# Designing a minibinder against a bacterial Aha1-like domain

A loop tryptophan sits beside a cluster of phenylalanines at the chosen site on this target, the Activator of Hsp90 ATPase homologue 1/2-like C-terminal domain-containing protein from Actinomycetes. All structures and outcomes here were computed, with each effect inferred by comparing modelled interfaces, and none was measured.

Target: MHALSVERTIDAAPEAVFDAFIALYDSDRPDWVVDSSLDLRVGGRWSVAFQVPDGPAFREERTITALDRPHLLEYAVTAVYGGVPTFDTTVQVTIDGGRVRLAQQGFPAPETRDVFAGAWPDVLAELDRRVSGRPS

Starting 74-residue binder: SKRERILDFLRRVKEKFEDNPDIAKKLEELIERVKRGEFGPEHFKEFLEVFEEVYEVTGDASYIPALFFLFMPA

Co-folded model of the target and the binder:
């Protein structure tokens, strides 16, 4: 129903950017990503849990729908709270040269879409910090 | 800013509950807390409790994941 798109130019090899996006939620995740289980293939599942410090958690249950490293990662997302599905979206990450673009669609309300649109630039900035200046 | 993103979200949600004065008042109280700077992780439970009530009344839990991302560290 509602969609977002954000982008950032990152001066790094596309492979490094792609791998850092995966690592951000899996092998090298921040403290607030408290669990990850990843089967990185088309049809594979990617279950990720997010926790507010000293607080409750929620989970994204993802299904990888397209994978063309380093240029494309696409996955469906079900947001789950208290064991209950809340809404579904689809995410596409495309990396073309130094341009990283993230699109997400399916939000049930524009105010929810806008929260995510405000959060994704911080994610892209963190990717940039992790990979910029790194040799390929 | 984080404060402005939280305020925008709460105000837009509140607009959807003009016909439920109890929830609208609770959302307004959260808006006032945010204006006072009360939107850190230690305040999250109070915000979540309001949105759990929204879920109980309407059957709609879709705002809860958005609230999590508003309160998580950058």
């Amino acid at each position: 129903m509602h969609a977002l798109s954000v982008e950032r130019t990152i001066d790094a090899a596309p492979e490094a950017v792609f791998d850092a996006f995966i690592a951000l939620y899996d092998s090298d995740r921040p403290d607030w990503v408290v669990d990850s289980s990843l089967d990185l293939r088309v049809g594979g599942r990617w279950s990720v849990a997010f926790q507010v410090p000293d607080g409750p958690a929620f989970r994204e249950e993802r299904t990888i729908t397209a994978l063309d490293r380093p240029h494309l990662l696409e996955y469906a997302v079900t947001a789950v709270y208290g064991g209950v599905p809340t809404f579904d979206t689809t995410v596409q990450v495309t990396i073309d040269g130094g341009r990283v673009r993230l699109a997400q669609q399916g939000f049930p309300a524009p105010e929810t879409r806008d929260v995510f649109a405000g959060a994704w630039p911080d994610v892209l900035a963190e990717l940039d910090r992790r990979v910029s200046g790194r040799p390929s | 800013s984080k404060r402005e993103r939280i305020l925008d979200f709460l105000r837009r949600v509140k607009e959807k509950f003009e016909d439920n004065p109890d929830i609208a008042k609770k959302l307004e109280e959260l808006i006032e807390r945010v204006k006072r700077g009360e939107f850190g992780p230690e305040h999250f439970k109070e915000f979540l409790e309001v949105f759990e009530e929204v879920y109980e009344v309407t059957g709609d839990a879709s705002y809860i994941p958005a609230l999590f991302f508003l309160f998580m560290p950058a």

The binder's fourth helix lay across the target's Trp32, Phe50, Phe58, Phe87 and Phe116. Its first helix faced the target helix bearing Glu111, Asp114 and Val115, while its third reached the target's Val52, Pro56 and Tyr81. Each step altered the current lead, initially this starting design.

## Step 1

Arg12→Tyr + Ala74→Asp left predicted binding essentially unchanged, and neither was kept. In the first helix, tyrosine still packed on the target's Glu111 but gave up arginine's salt bridge to Asp114 and its unfavorable proximity to Arg113, effects that may have cancelled. The terminal aspartate found no stable partner.

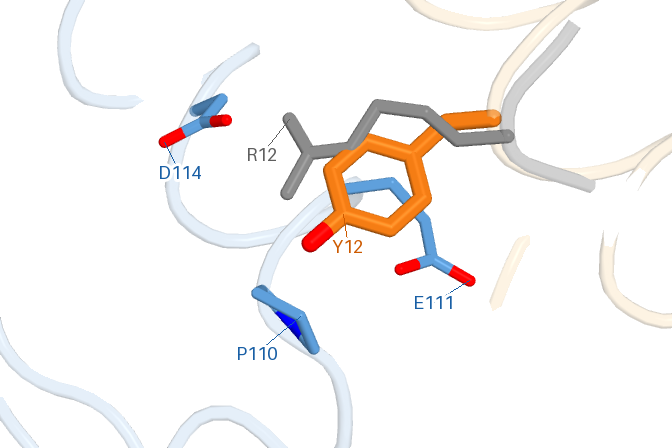
Arg12→Tyr near target Glu111 and Asp114, with the old side chain gray, the new one orange and target residues blue. Throughout, dashed lines are the polar contacts of just the one model drawn; some don't hold up in repeat predictions, and the text doesn't count them.

## Step 2

Ile64→Gln + Phe69→Tyr brought a large predicted loss and was dropped. Both lay in the fourth helix. Glutamine stayed against the target's Tyr81, while tyrosine lost Phe50 and hydrogen-bonded to Glu60. That bond probably could not repay the cost of bringing polar groups into a greasy interface.

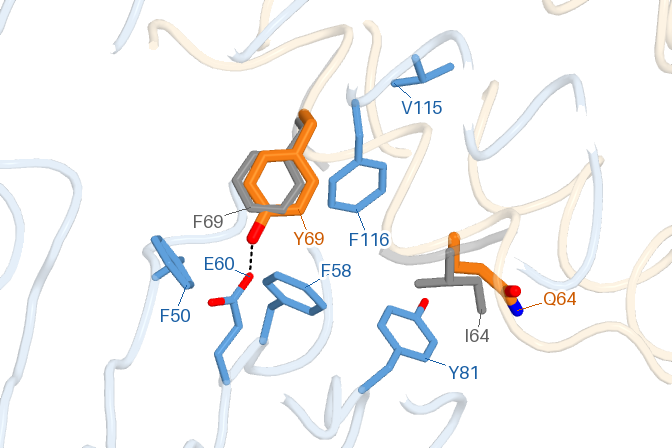
Phe69→Tyr and Ile64→Gln among target Phe50, Phe58, Glu60 and Tyr81.

## Step 3

With Tyr55→Ile + Leu70→Met, the design was predicted to bind much worse and was set aside. Methionine retained leucine's contact with the target's Val115, and the third helix lost only a glancing touch on Val84. These small differences hardly explained the result, though packing on the target's Pro56 and Ala79 also lapsed.

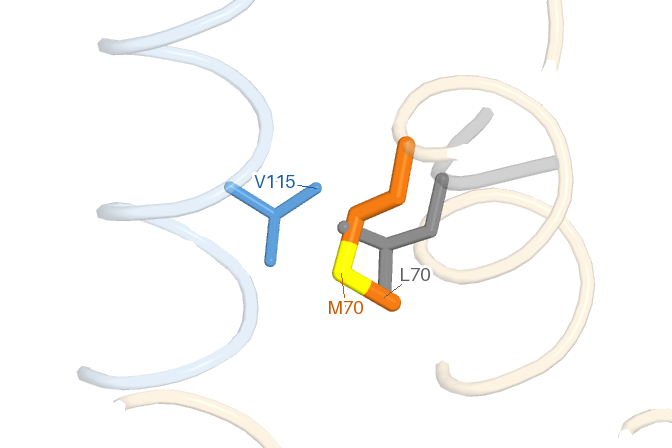
Leu70→Met beside target Val115.

## Step 4

Lys16→Arg + Ala61→Pro gave a predicted gain and became the current lead. Arginine preserved the first helix's salt bridge to the target's Glu111, and proline, like alanine, rested on Thr86. With the same partners, the contacts offered no explanation. Proline may have stiffened the loop before the fourth helix, or arginine may have paired better with the carboxylate.

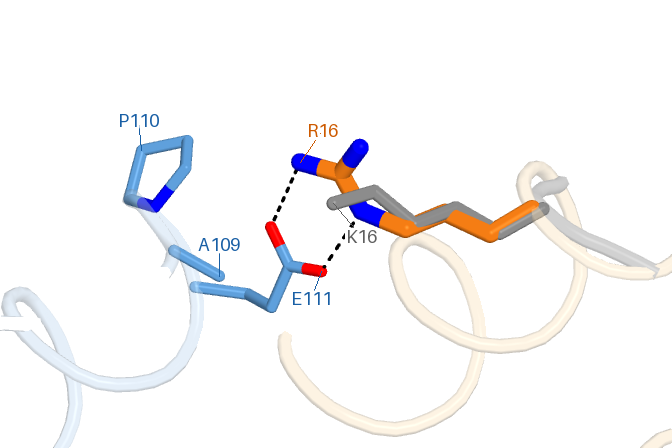
Lys16→Arg near target Ala109, Pro110 and Glu111.

## Step 5

Pro65→Glu + Phe68→Trp caused a large predicted loss and was discarded. The fourth helix's proline had nestled among the target's Phe58, Ala79, Thr86 and Phe87. Glutamate kept only Phe58 of these, reached Phe116 and approached the like-charged Glu60. Tryptophan abandoned phenylalanine's site between Val52 and Tyr81 for Trp32, Phe50 and the Gln51 backbone. Both charge and bulk seemed poorly accommodated.

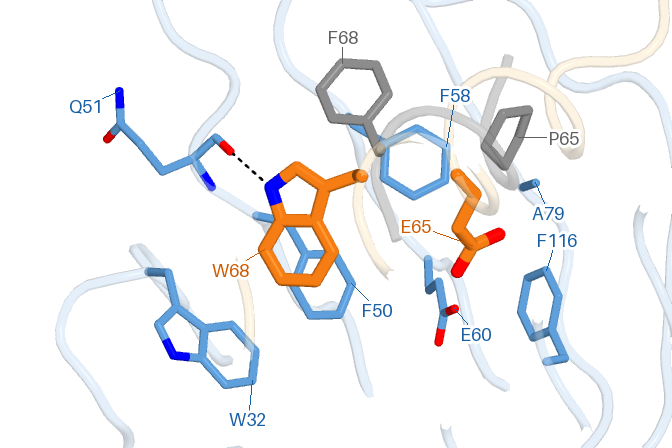
Phe68→Trp and Pro65→Glu with target Trp32, Phe50, Phe58 and Glu60.

## Step 6

The Arg16→Trp + Pro61→Tyr variant was predicted to bind worse, so the lead stood. Tryptophan replaced the salt bridge to the target's Glu111 with a hydrogen bond, and the binder's Tyr63 lost its own bond to that glutamate. The new tyrosine spread over the target's Val84, Pro85 and Thr86, apparently without making up for the lost charge pair or loop rigidity.

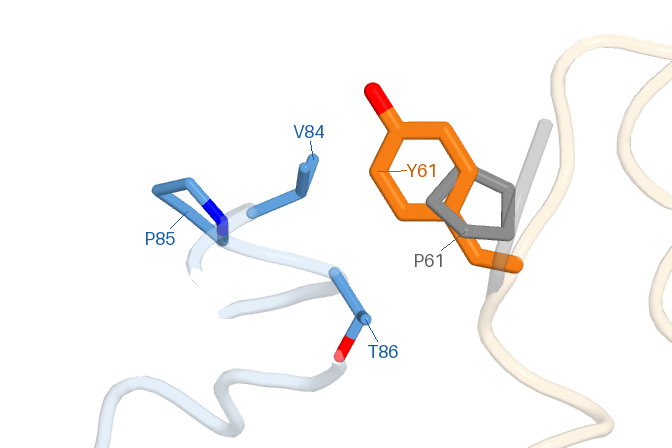
Pro61→Tyr alongside target Val84, Pro85 and Thr86.

## Step 7

Pro65→Leu + Phe68→His produced a steep predicted loss and went no further. Leucine, though nonpolar, lost the target's Ala79 and Thr86, suggesting that proline's compact shape mattered. Histidine hydrogen-bonded to the target's Pro56 backbone but no longer packed on Val52 or Ala57.

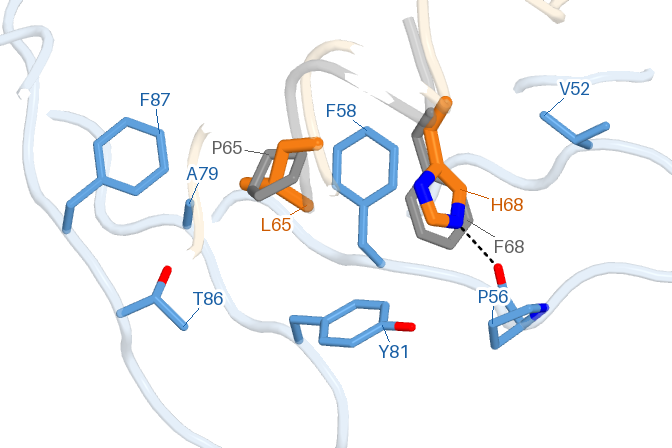
Phe68→His and Pro65→Leu amid target Val52, Pro56, Phe58 and Tyr81.

## Step 8

Phe69→Ile + Pro73→Phe was predicted to bind better and became the current lead. Isoleucine held the target's Phe58 and Phe116 while exchanging Phe50 for Val115, perhaps a snugger fit for a branched, nonpolar side chain. Near the binder's C-terminus, phenylalanine offered the target's Trp32 a broader ring than proline had. Either could have supplied the gain.

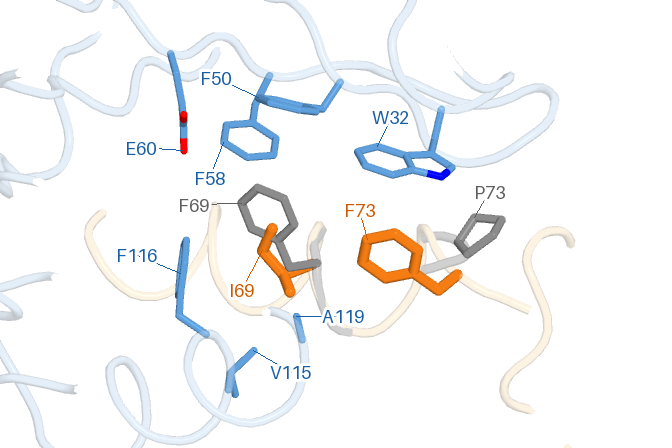
Phe69→Ile and Pro73→Phe with target Trp32, Phe58, Val115 and Phe116.

## Step 9

Phe44→Lys + Pro65→Val led to a large predicted loss and was rejected. Lysine left the target's Val52 and Pro56 for Pro53, removing an aromatic support from the third helix. Even the small valine failed to reproduce proline's contacts with the target's Ala79 and Thr86.

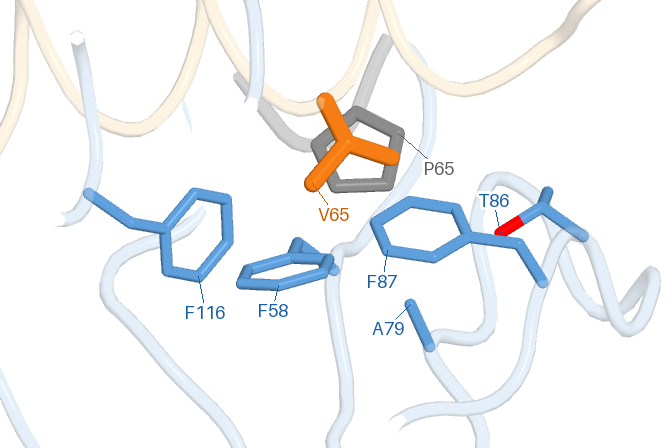
Pro65→Val among target Phe58, Ala79, Thr86, Phe87 and Phe116.

## Step 10

Pro41→His + Met72→Ile made no appreciable predicted difference, and the lead was retained. Histidine, in the third helix, added the target's Val52 to an existing Pro53 contact. Isoleucine, in the fourth, kept Trp32, Phe50 and Val52 and added Gln51. Touching more residues did not in itself help.

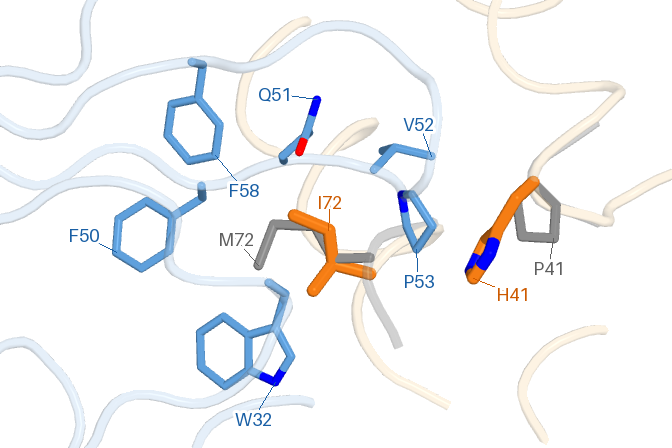
Met72→Ile and Pro41→His near target Trp32, Phe50, Val52 and Pro53.

## Step 11

Phe9→His + Phe71→Asp was predicted to bind far worse and was not adopted. Histidine met the same target residues, Glu111 and Val115, with a more polar ring. Aspartate shifted from the target's Val52 to Pro53, and the binder's Phe44 also lost Val52 and Pro56. Hydrophobic packing probably suffered on both flanks.

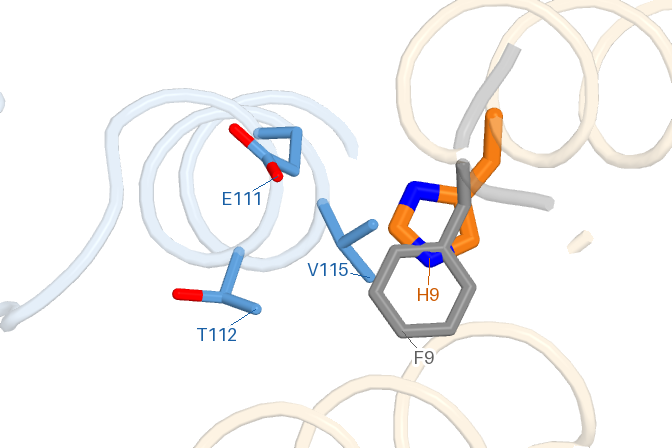
Phe9→His beside target Glu111, Thr112 and Val115.

## Step 12

Asp8→Ser + Lys35→Glu was neutral in the prediction and was not carried forward. Serine removed a negative charge near the target's Asp114, suggesting that this repulsion had cost little. Position 35, in the second helix, had no lasting target contact with either charge.

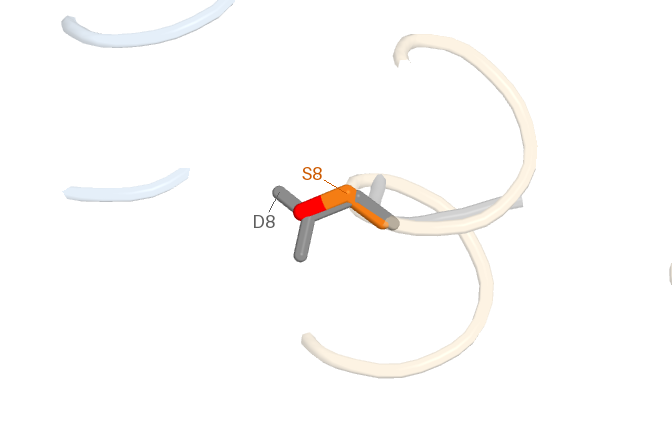
Asp8→Ser, with no target residue close enough to be drawn.

## Step 13

Tyr63→Gln + Leu70→Gly incurred a large predicted loss, leaving the lead in place. Glutamine preserved the hydrogen bond to the target's Glu111 but not the ring's packing against it. Glycine scarcely reached the target's Val115 and may also have loosened the fourth helix.

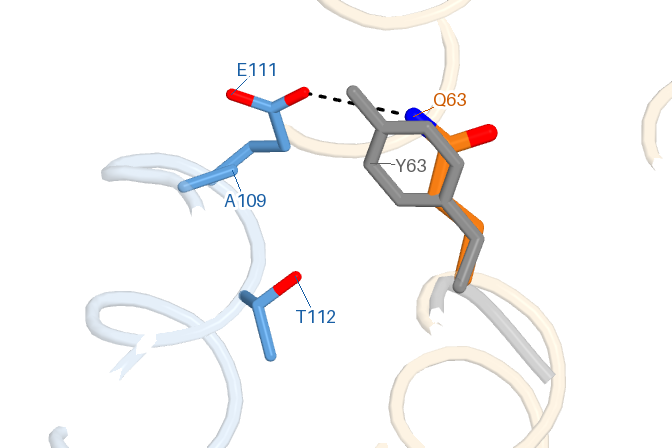
Tyr63→Gln near target Ala109, Glu111 and Thr112.

## Step 14

After Val34→Ala + Met72→Ile, predicted binding stayed level, and neither was retained. Position 34 lay away from the target in the second helix. Isoleucine again covered the target's Trp32, Phe50, Gln51 and Val52, so it appeared a fair substitute for methionine.

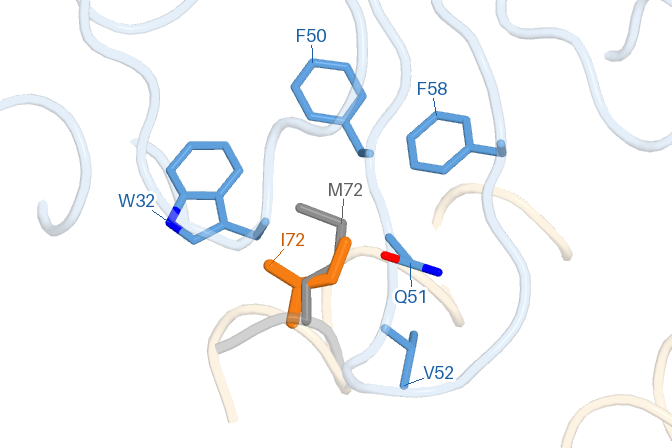
Met72→Ile against target Trp32, Phe50, Gln51 and Val52.

## Step 15

Tyr63→His + Met72→Ile was predicted to bind about as well as the lead, which it did not replace. Isoleucine behaved as before. Unlike glutamine, histidine both hydrogen-bonded to the target's Glu111 and packed against it, consistent with a preference for a ring bearing a donor.

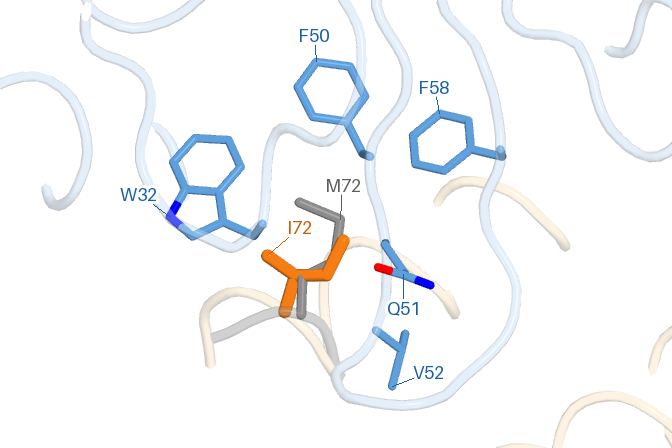
Met72→Ile with target Trp32, Phe50, Val52 and Phe58.

## Step 16

Pro65→Gln + Ile69→Ser resulted in a heavy predicted loss and was abandoned. Glutamine, like the other replacements for Pro65, lost the target's Ala79 and Thr86. Serine left Phe58 and only grazed Val115, Phe116 and Ala119, probably leaving the hydrophobic center underfilled.

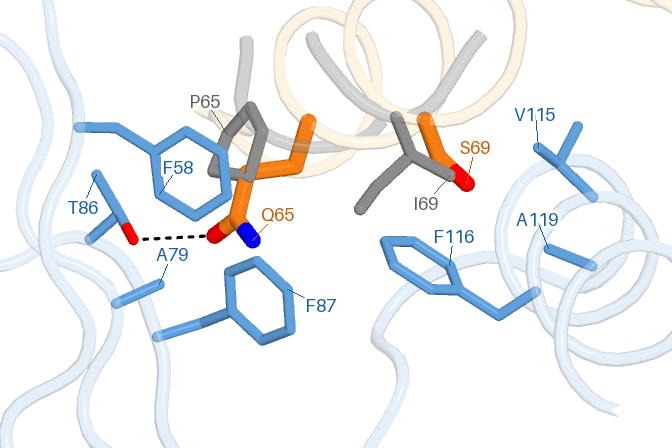
Pro65→Gln and Ile69→Ser among target Phe58, Phe87, Val115 and Phe116.

## Step 17

Phe9→Arg + Arg12→Glu was predicted to bind much worse and was not kept. Arginine at position 9 lost the target's Glu111 and brought a charge against Val115. Glutamate turned the salt bridge with the target's Asp114 into a like-charge encounter. Since tyrosine had been tolerated at position 12, repulsion or the missing phenylalanine was a likelier cause than the broken bridge alone.

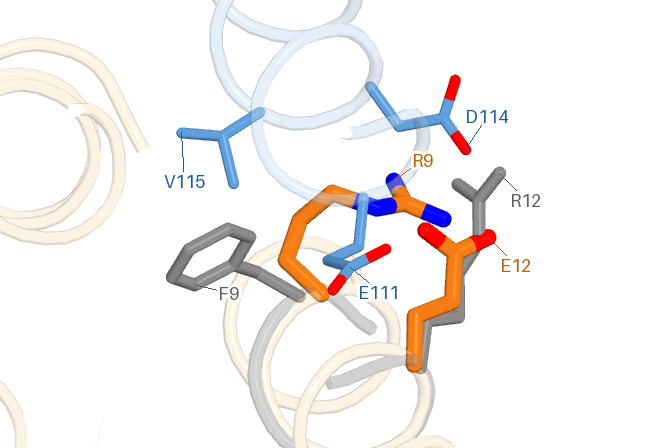
Phe9→Arg and Arg12→Glu near target Glu111, Asp114 and Val115, with the old binder laid onto the new pose.

## The resulting design

The best design came from step 8 and carried Lys16→Arg + Ala61→Pro + Phe69→Ile + Pro73→Phe. It was predicted to bind better than the start, with a confidently modelled interface.

Final sequence: SKRERILDFLRRVKERFEDNPDIAKKLEELIERVKRGEFGPEHFKEFLEVFEEVYEVTGDPSYIPALFILFMFA

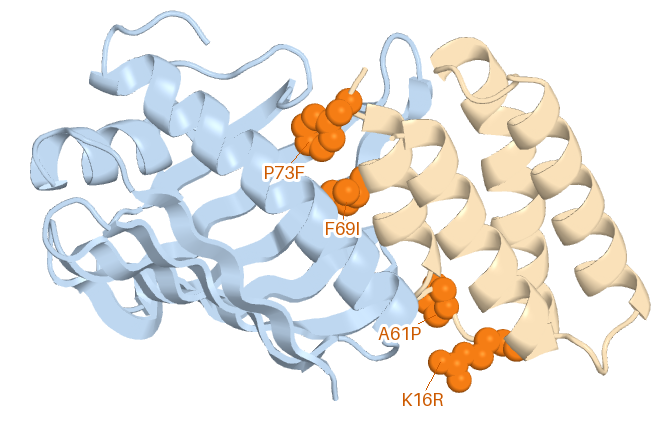
The whole final complex, target pale blue and binder pale orange, with side chains that differ from the start as orange spheres.

## What this target wants

Because substitutions came in pairs, individual preferences remained inferences. The predictions favored a closely fitted, nonpolar fourth helix: Pro65 against the target's Phe58, Ala79, Thr86 and Phe87; Phe68 between Val52 and Tyr81; Ile69 on Phe58, Val115 and Phe116; and Leu70 on Val115. The target's Trp32 suited methionine or isoleucine at binder position 72 and phenylalanine at 73.

Around this core, the predictions favored the binder's Phe9, Phe44 and Phe71 as hydrophobic supports and Pro61 in the loop. The target's Glu111 was best served by Arg16 and a hydrogen-bonding ring, tyrosine or histidine, at 63. Binder positions 8, 34, 35, 41 and 74 tolerated the changes tried.

The predictions argued against replacing Pro65, putting polar or charged groups on the hydrophobic patches, shrinking positions 69 and 70 to serine or glycine, and facing the target's Asp114 with an acid at position 12.